# A nanobody against a nuclear transport factor 2 family protein

The surface this binder covers combines a helical stretch, several strands and a little loop, with aromatic and aliphatic side chains among charged ones. It belongs to a nuclear transport factor 2 family protein from Cyclobacteriaceae, of which the sequence may be a single domain. The binder is a 115-residue nanobody (VHH).

Target: MNQTQKQIASDFSLGNFAEVFEYMADNIRWEIIGEQTLEGKEMVKTHCQNIATYFQSVSTDFKIHQTIEENGKVAIIGLGEFIREGKTVSKISACDVYQFDSENKISSISSYCIEVFKTKNP

Starting binder: QVQLQESGGGLVQAGGSLRLSCAVSGITVSEVDLYWYRQAPGKQRELVAIIDSDGDIRYADSAKGRFTISRDNTKNTVYLQMDNLKPEDTAVYYCNAKRLLGIYWGQGTQVTVSS

Modelled complex:
């Protein structure tokens, strides 16, 4: 089944990475702004697997509240919550910007993550 | 830029102790989940200890009762105190930090325990 750019982008932002791997360009670039940059499909896939493992260990919930698409670009805007022992311990405002190439594959991702709430241990 | 730098490795006789340090810059140790991993030659990297951002601590079975993870927020540094070392503890030890989508590794420090 051929997926739309909006669907592919949403799956990636929601952490449903397995659904997206076939839609990644070989030379994909993922810039996690202020944190790190990942170059190439294998490096991005490995990082996605590490993130998925981490999110299982710390219980996460991400909700998309706005999607903007125009001319091969998609922006996914949402709020992520990190949950421990049934309580929200941090909230992350996120914007992921996707660029698709002419073969309907993601050629770049720019992720902007801003921590808007975090509990501190005394 | 986030950097993790391990130190404190070396050669020690069985039964001895070492304290590993991980100096962290570019991110605050009290705001991230912090890990010690190790990798012996020919083996997969394995978890040793965790101190999460809430301060909760967990150990692998191989480390319980012998190793202690701690952090010093004023020095922005994470420690692994290793006591009663055994030859099977010989490995490269790695400091690791995870926050949001970021995953950061140090270069590792060699620990060698002679019989």
């Amino acid at each position: 089944m051929n997926q739309t750019q909006k669907q592919i982008a949403s799956d990636f932002s929601l952490g449903n990475f397995a659904e997206v791997f076939e839609y990644m360009a070989d030379n994909i670039r993922w810039e996690i702004i202020g944190e790190q940059t990942l170059e190439g499909k294998e490096m991005v896939k490995t990082h996605c697997q590490n993130i998925a493992t981490y999110f299982q260990s710390v219980s996460t919930d991400f909700k998309i509240h706005q999607t903007i698409e125009e001319n091969g670009k998609v922006a996914i805007i949402g709020l992520g919550e990190f949950i421990r022992e049934g309580k929200t311990v941090s909230k992350i405002s996120a914007c992921d910007v996707y660029q698709f190439d002419s073969e309907n594959k993601i050629s770049s991702i720019s992720s902007y993550c801003i921590e808007v709430f975090k509990t501190k241990n005394p | 830029q986030v950097q993790l730098q391990e130190s404190g490795g070396g050669l020690v006789q069985a039964g001895g102790s070492l304290r590993l340090s991980c100096a962290v810059s570019g991110i605050t140790v009290s705001e991230v989940d912090l890990y010690w991993y190790r990798q012996a030659p020919g083996k997969q990297r394995e978890l040793v200890a965790i101190i999460d951002s809430d301060g909760d601590i967990r150990y692998a079975d191989s480390a319980k009762g012998r190793f202690t993870i701690s952090r010093d927020n004023t020095k922005n540094t994470v420690y692994l105190q290793m006591d009663n070392l055994k030859p099977e503890d010989t490995a490269v030890y790695y400091c690791n930090a995870k926050r949001l989508l970021g995953i950061y590794w140090g270069q590792g420090t060699q620990v060698t325990v002679s019989s």

Numbering runs sequentially along each chain, with no antibody scheme. All structures and binding effects here, however plausible, are computed rather than measured.

Every mutation is in the binder, and each candidate is built on the current lead and compared with it. We begin with the starting binder, whose placement on the target is uncertain.

## Across the three CDRs

The predicted binding outcome for D52E, with the current lead as the point of comparison, is a wash. This CDR2 mutation keeps the negative charge and lengthens the side chain by one carbon. Neither version docks convincingly, so we cannot say what the extra length reaches. The mutation is not kept.

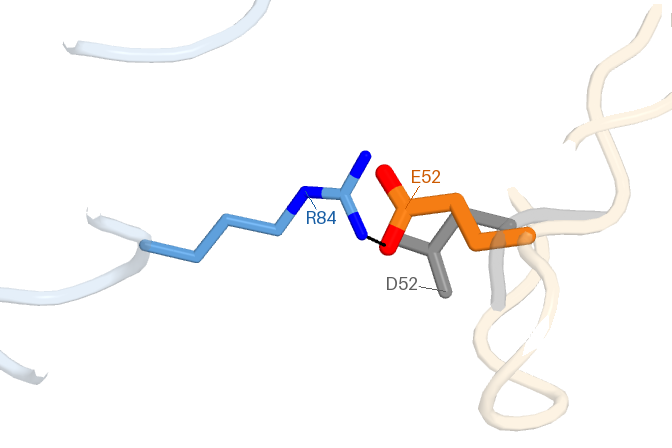
D52E near target R84, with the old side chain in gray, the new one in orange and target residues in blue. In every panel, a dashed line is a polar contact in that particular model; some don't hold up in repeat predictions, and the text doesn't count them.

The complex formed with E31Q, D33Y and L100M is likely looser than with the current lead. CDR1 loses two negative charges and gains an aromatic ring, while CDR3 trades a branched hydrophobic side chain for a more flexible one. No reliable contacts explain the loss, and all three mutations are dropped.

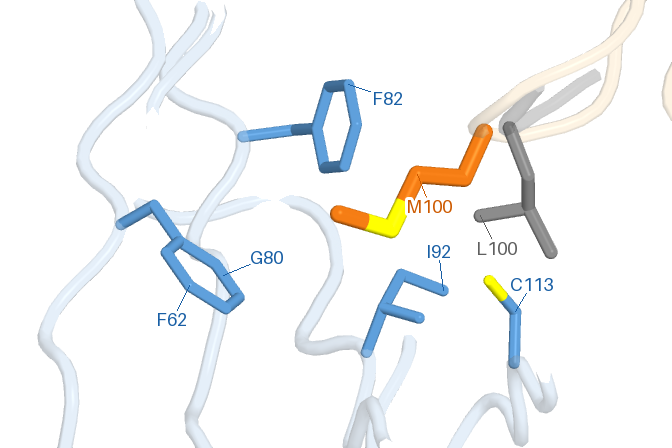
L100M with target F62, G80, F82, I92 and C113.

Once D54I and R99F are made, the binder is expected to hold the target more loosely. An acid in CDR2 and a base in CDR3 both become hydrophobic. Such swaps generally pay only if the new groups find nonpolar partners, and the placement is too uncertain to identify any. The lead stays.

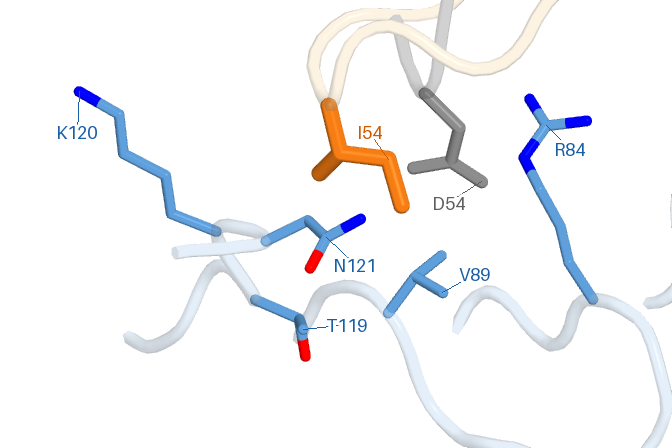
D54I with target R84, V89, T119, K120 and N121.

With E31D and I103H, this binder is predicted to grip worse. The CDR1 acid gets shorter, and a polar ring replaces an aliphatic side chain in CDR3. The second change is chemically larger, but without a settled pose we cannot apportion the loss. Neither is retained.

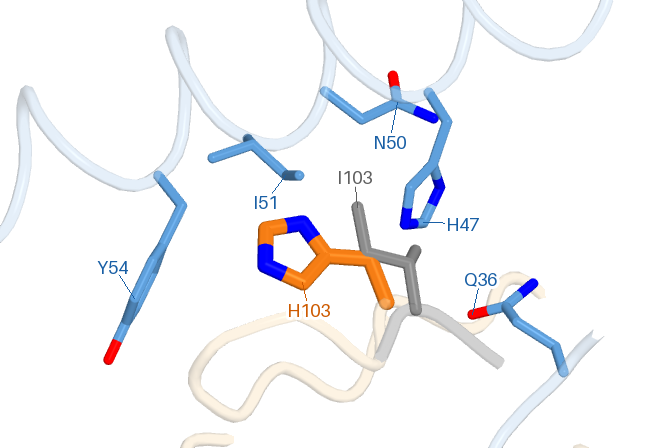
I103H with target Q36, H47, N50, I51 and Y54.

For D33K, G55H and G102T, the computed outcome is a loss. A charge is reversed in CDR1, and CDR2 and CDR3 each give up a glycine. Glycine allows backbone angles that other residues resist, so loop shape may suffer, although no dependable structure supports that inference. The set is discarded.

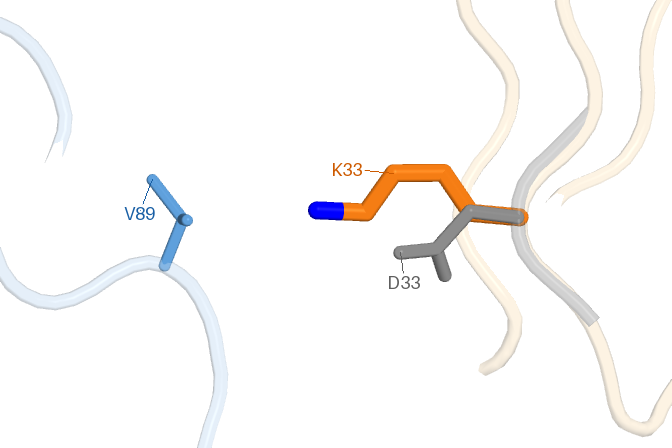
D33K with target V89, the old binder laid onto the new pose.

## CDR3 and its neighbouring loops

The complex bearing R99M and Y104A is likely looser than the lead's. Both mutations lie in CDR3, one removing a positive charge and the other an aromatic ring with its hydroxyl. The loop has fewer groups to offer for salt bridges and hydrogen bonds, but its partners remain unresolved. We keep the lead.

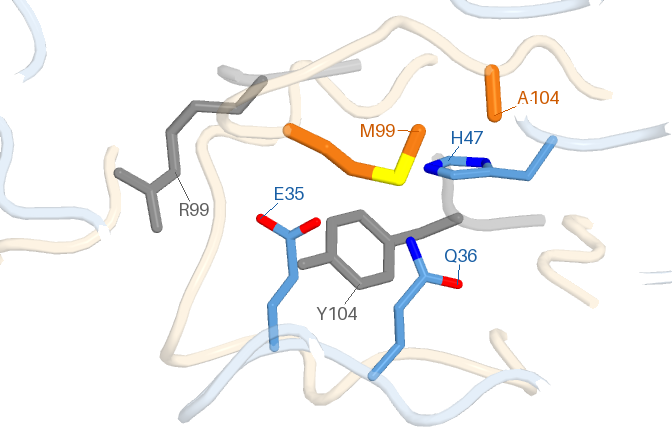
R99M and Y104A with target E35, Q36 and H47.

Once D54Y, R99S and I103L are made, the modelled grip is weaker than the lead's. CDR2 exchanges an acid for a ring, while CDR3 loses its arginine and shifts the branch point of a hydrophobic side chain. Every candidate replacing binder R99 so far has fared worse, though always with other mutations and no trustworthy pose. This one is set aside too.

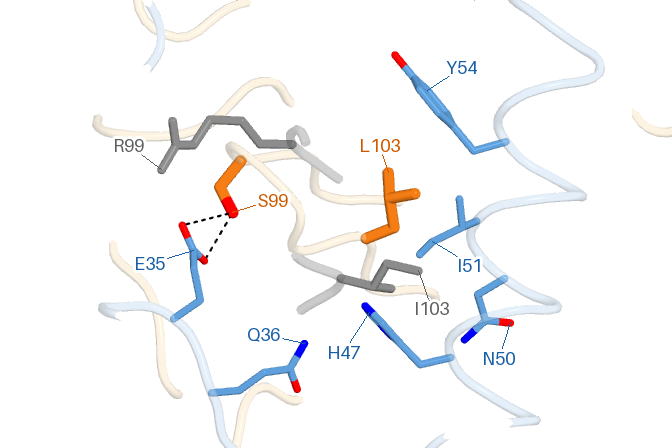
I103L and R99S with target E35, Q36, H47, N50, I51 and Y54.

With E31D, D33E and I103L, the binder is predicted to grip about the same. These are conservative swaps: two CDR1 acids exchange lengths, and a CDR3 isoleucine becomes its isomer. Unchanged charge and hydrophobicity fit an unchanged outcome, but the docking is still ambiguous. None is adopted.

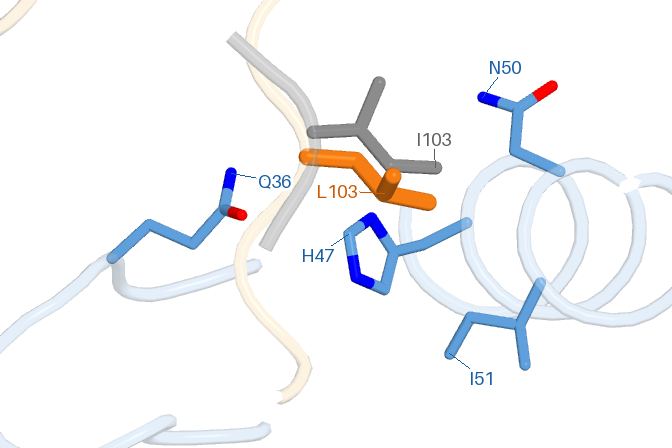
I103L with target Q36, H47, N50 and I51.

The predicted outcome for D33L and Y104R is a loss against the current lead. Position 33 in CDR1 can no longer make side-chain hydrogen bonds, and position 104 in CDR3 trades a ring for a flexible cation. The model offers no firm contacts to tell us which matters. Both are dropped.

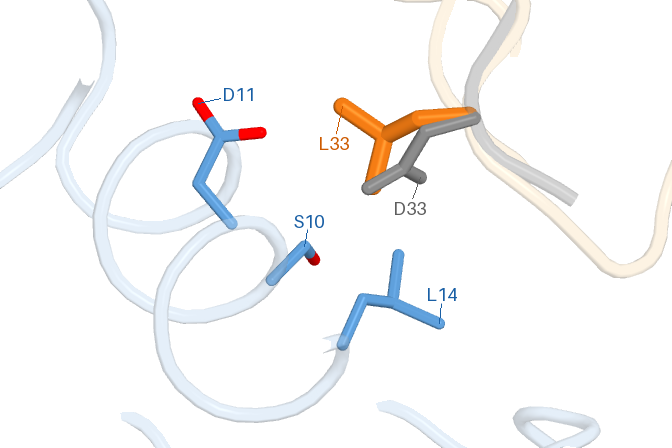
D33L with target S10, D11 and L14, the old binder laid onto the new pose.

The complex with Y35G and L101R is likely no different in strength from the lead's. These are drastic changes, deleting a CDR1 side chain and putting a charge in place of a CDR3 leucine. A tie between two poorly placed binders says little about what a formed interface would tolerate. The lead is unchanged.

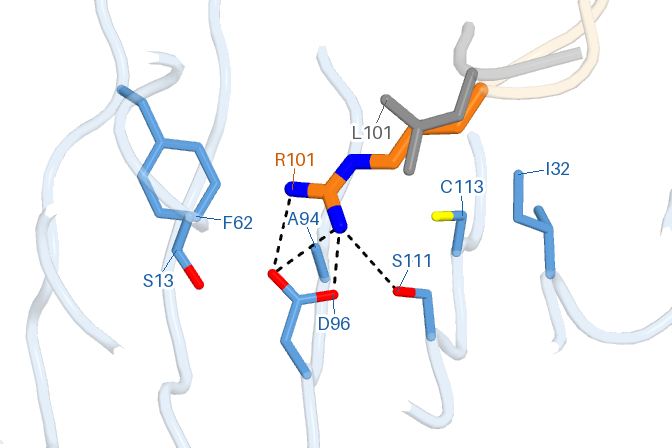
L101R with target S13, I32, F62, A94, D96, S111 and C113.

Once D54R, L101M and Y104S are made, the binder is expected to hold on less tightly. CDR2 undergoes a charge reversal, and CDR3 gains a more flexible side chain while losing a ring. With the binding mode still undetermined, contacts cannot account for the result. Nothing carries forward.

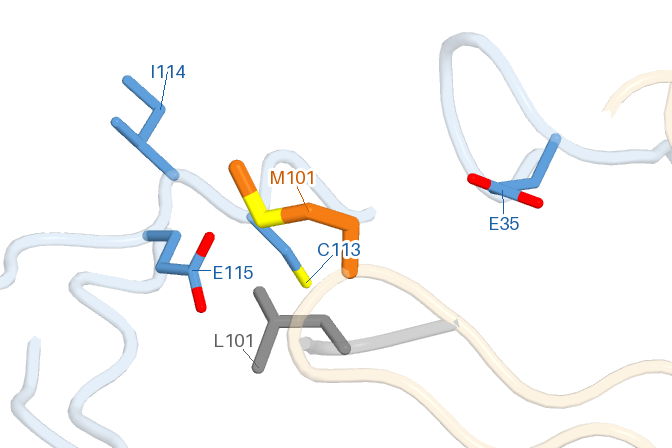
L101M with target E35, C113, I114 and E115, the old binder laid onto the new pose.

## The middle of CDR3

With R99K and L100R, the predicted grip is worse. Lysine preserves the charge at position 99 but has fewer hydrogen-bond donors, and arginine puts a second charge beside it in place of leucine. Burying a charge would be costly, though no credible pose shows that happening here. The pair is rejected.

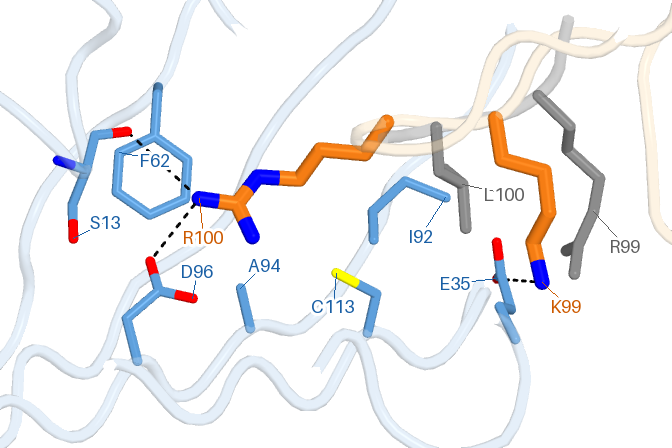
L100R and R99K with target S13, E35, F62, I92, A94, D96 and C113.

For G102A, the computed binding outcome is a gain. The binder now takes a defined position, with the new CDR3 alanine resting against target E35 on a strand. Because this is a single mutation, the credit is its own.

Alanine adds only a methyl group, but it also narrows the backbone's options, so it may both supply packing and steady the loop. Threonine here belonged to a losing candidate; it may be too bulky, or its companion mutations may have been responsible. G102A becomes the current lead.

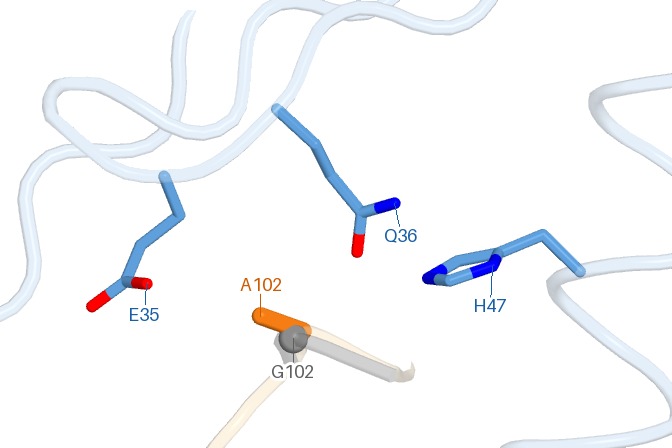
G102A with target E35, Q36 and H47.

The complex bearing Y35D, L101I and Y104W is likely about as tight as the current lead's. Binder Y35 in CDR1 only grazes target Y54 and S57, and aspartate makes no lasting contact. In CDR3, isoleucine 101 keeps leucine's packing against target I32 and C113 and its backbone hydrogen bond to target H47, while exchanging target I51 for W30. Tryptophan 104 still lies against target E35 and Q36, but loses both hydrogen bonds that tyrosine makes to E35, including the one to its backbone.

The pose also shifts. Binder A102 picks up target Q36, binder D52 loses its salt bridge with target R84, and binder D54 loses a backbone hydrogen bond to target N121. New packing may offset the lost polar contacts, but they do not clearly explain the tie. These mutations are not kept.

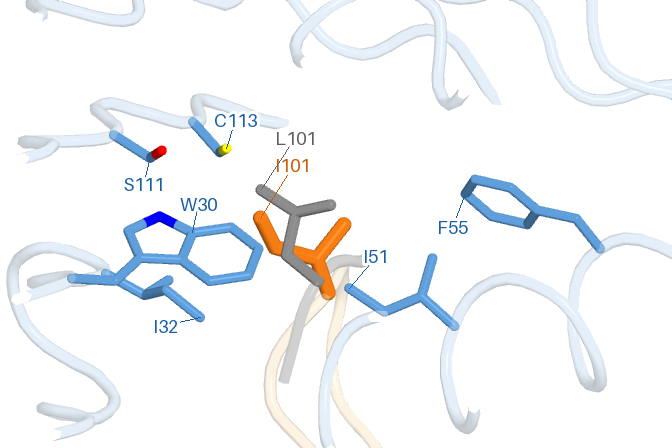
L101I with target W30, I32, I51, F55, S111 and C113.

Once L100F and L101I are made, the binder is predicted to grip more tightly than the current lead. Leucine 100 touches only target I92, whereas phenylalanine also reaches target F55, F82 and C113. Isoleucine 101 retains target I32, I51 and C113, adds F55, and preserves the backbone hydrogen bond to target H47.

These CDR3 residues face a hydrophobic patch, and the likely explanation is that they now fill it better. A broad, rigid ring may suit it more than the methionine or arginine tried at position 100. Neither mutation is tested alone, however, so they share the credit and enter the lead together.

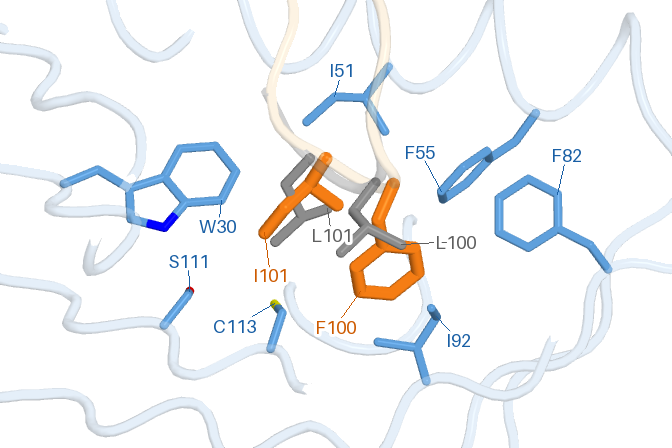
L101I and L100F with target W30, I51, F55, F82, I92, S111 and C113.

## Binder position 33 and its surroundings

With D33Q, R58Y and K98V, this binder is predicted to grip far better. In CDR1, glutamine 33 gives up aspartate's salt bridge with target R84, keeps the hydrogen bond to target Y54, and adds packing against Y54 and V89. In CDR2, arginine 58 has no persistent partner, while tyrosine lies against target R84 and E85. In CDR3, valine 98 packs against target Y54 as lysine did, but without a charge.

The binder settles differently as well. Its Y35 now packs against target S57 and hydrogen-bonds to both S57 and R84. Meanwhile, binder S53 loses a hydrogen bond to target K118, binder D54 its salt bridge with target R84, and binder F100 its contact with target F55.

Plausibly, removing two positive charges eases the approach to target R84, while neutral side chains fit better around target Y54. We cannot separate these effects, but notice that a large predicted gain can accompany lost salt bridges. All three mutations join the lead.

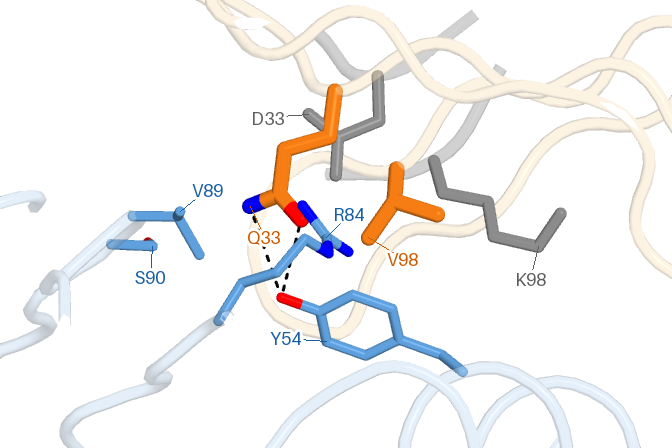
D33Q and K98V with target Y54, R84, V89 and S90.

The predicted outcome for Q33H, compared with the current lead, is a loss. Histidine still packs against target V89 and forms a hydrogen bond to its backbone, but both the hydrogen bond and the packing with target Y54 disappear. Glutamine's flexible arm apparently bridges the helix and the strand in a way the rigid ring does not. This single mutation isolates glutamine's advantage over histidine, and Q33 stays.

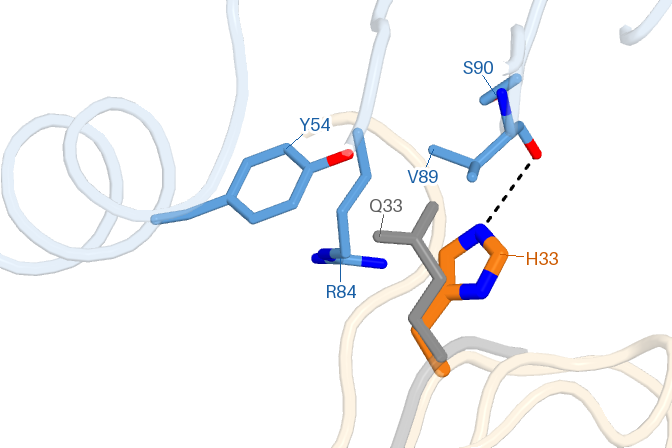
Q33H with target Y54, R84, V89 and S90.

## The interface as a whole

The best design overall carries D33Q, R58Y, K98V, L100F, L101I and G102A. It is predicted to bind far better than the starting binder, and its interface is modelled with confidence.

Final binder: QVQLQESGGGLVQAGGSLRLSCAVSGITVSEVQLYWYRQAPGKQRELVAIIDSDGDIYYADSAKGRFTISRDNTKNTVYLQMDNLKPEDTAVYYCNAVRFIAIYWGQGTQVTVSS

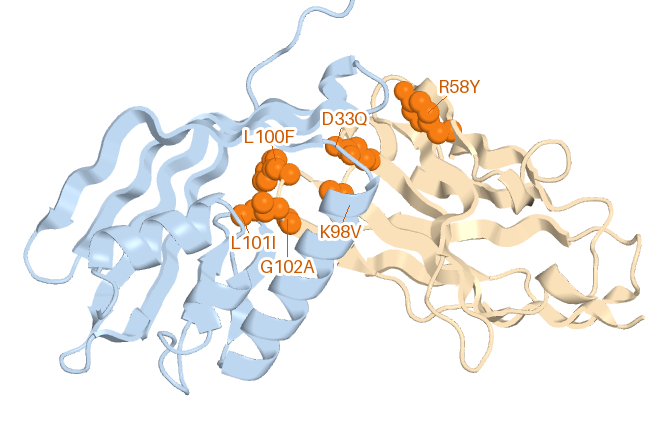
The whole final complex, with the target in pale blue, the binder in pale orange and side chains that differ from the start as orange spheres.

In CDR3, the predictions favor hydrophobic side chains at binder positions 100 and 101, where phenylalanine meets target E35, I92 and C113, and isoleucine meets target I32 and C113. They favor a small alanine at 102. Target E35 also takes a salt bridge from binder R99 and hydrogen bonds from binder Y104, suggesting a need for a cation and a polar aromatic there. Binder I103 packs against target H47, N50 and I51 and makes a backbone hydrogen bond to target Q36.

Along the helix, the predictions favor neutral partners: binder Q33, Y35 and V98 surround target Y54, while framework Y37 and W105 meet target T53 and N50. CDR2 offers acids to the target's basic residues, pairing binder D52 with R84 and binder D54 and D56 with K87. Binder I50 and Y58 add packing against target R84.

The clearest thing to avoid is histidine in place of binder Q33. More tentatively, since the evidence comes from combined mutations without reliable poses, the predictions argue against replacing binder D54 or R99, removing the ring at 104, or placing a charge at 100. Overall, they favor a well-filled hydrophobic patch, neutral contacts around target Y54, and complementary charges for target E35, R84 and K87.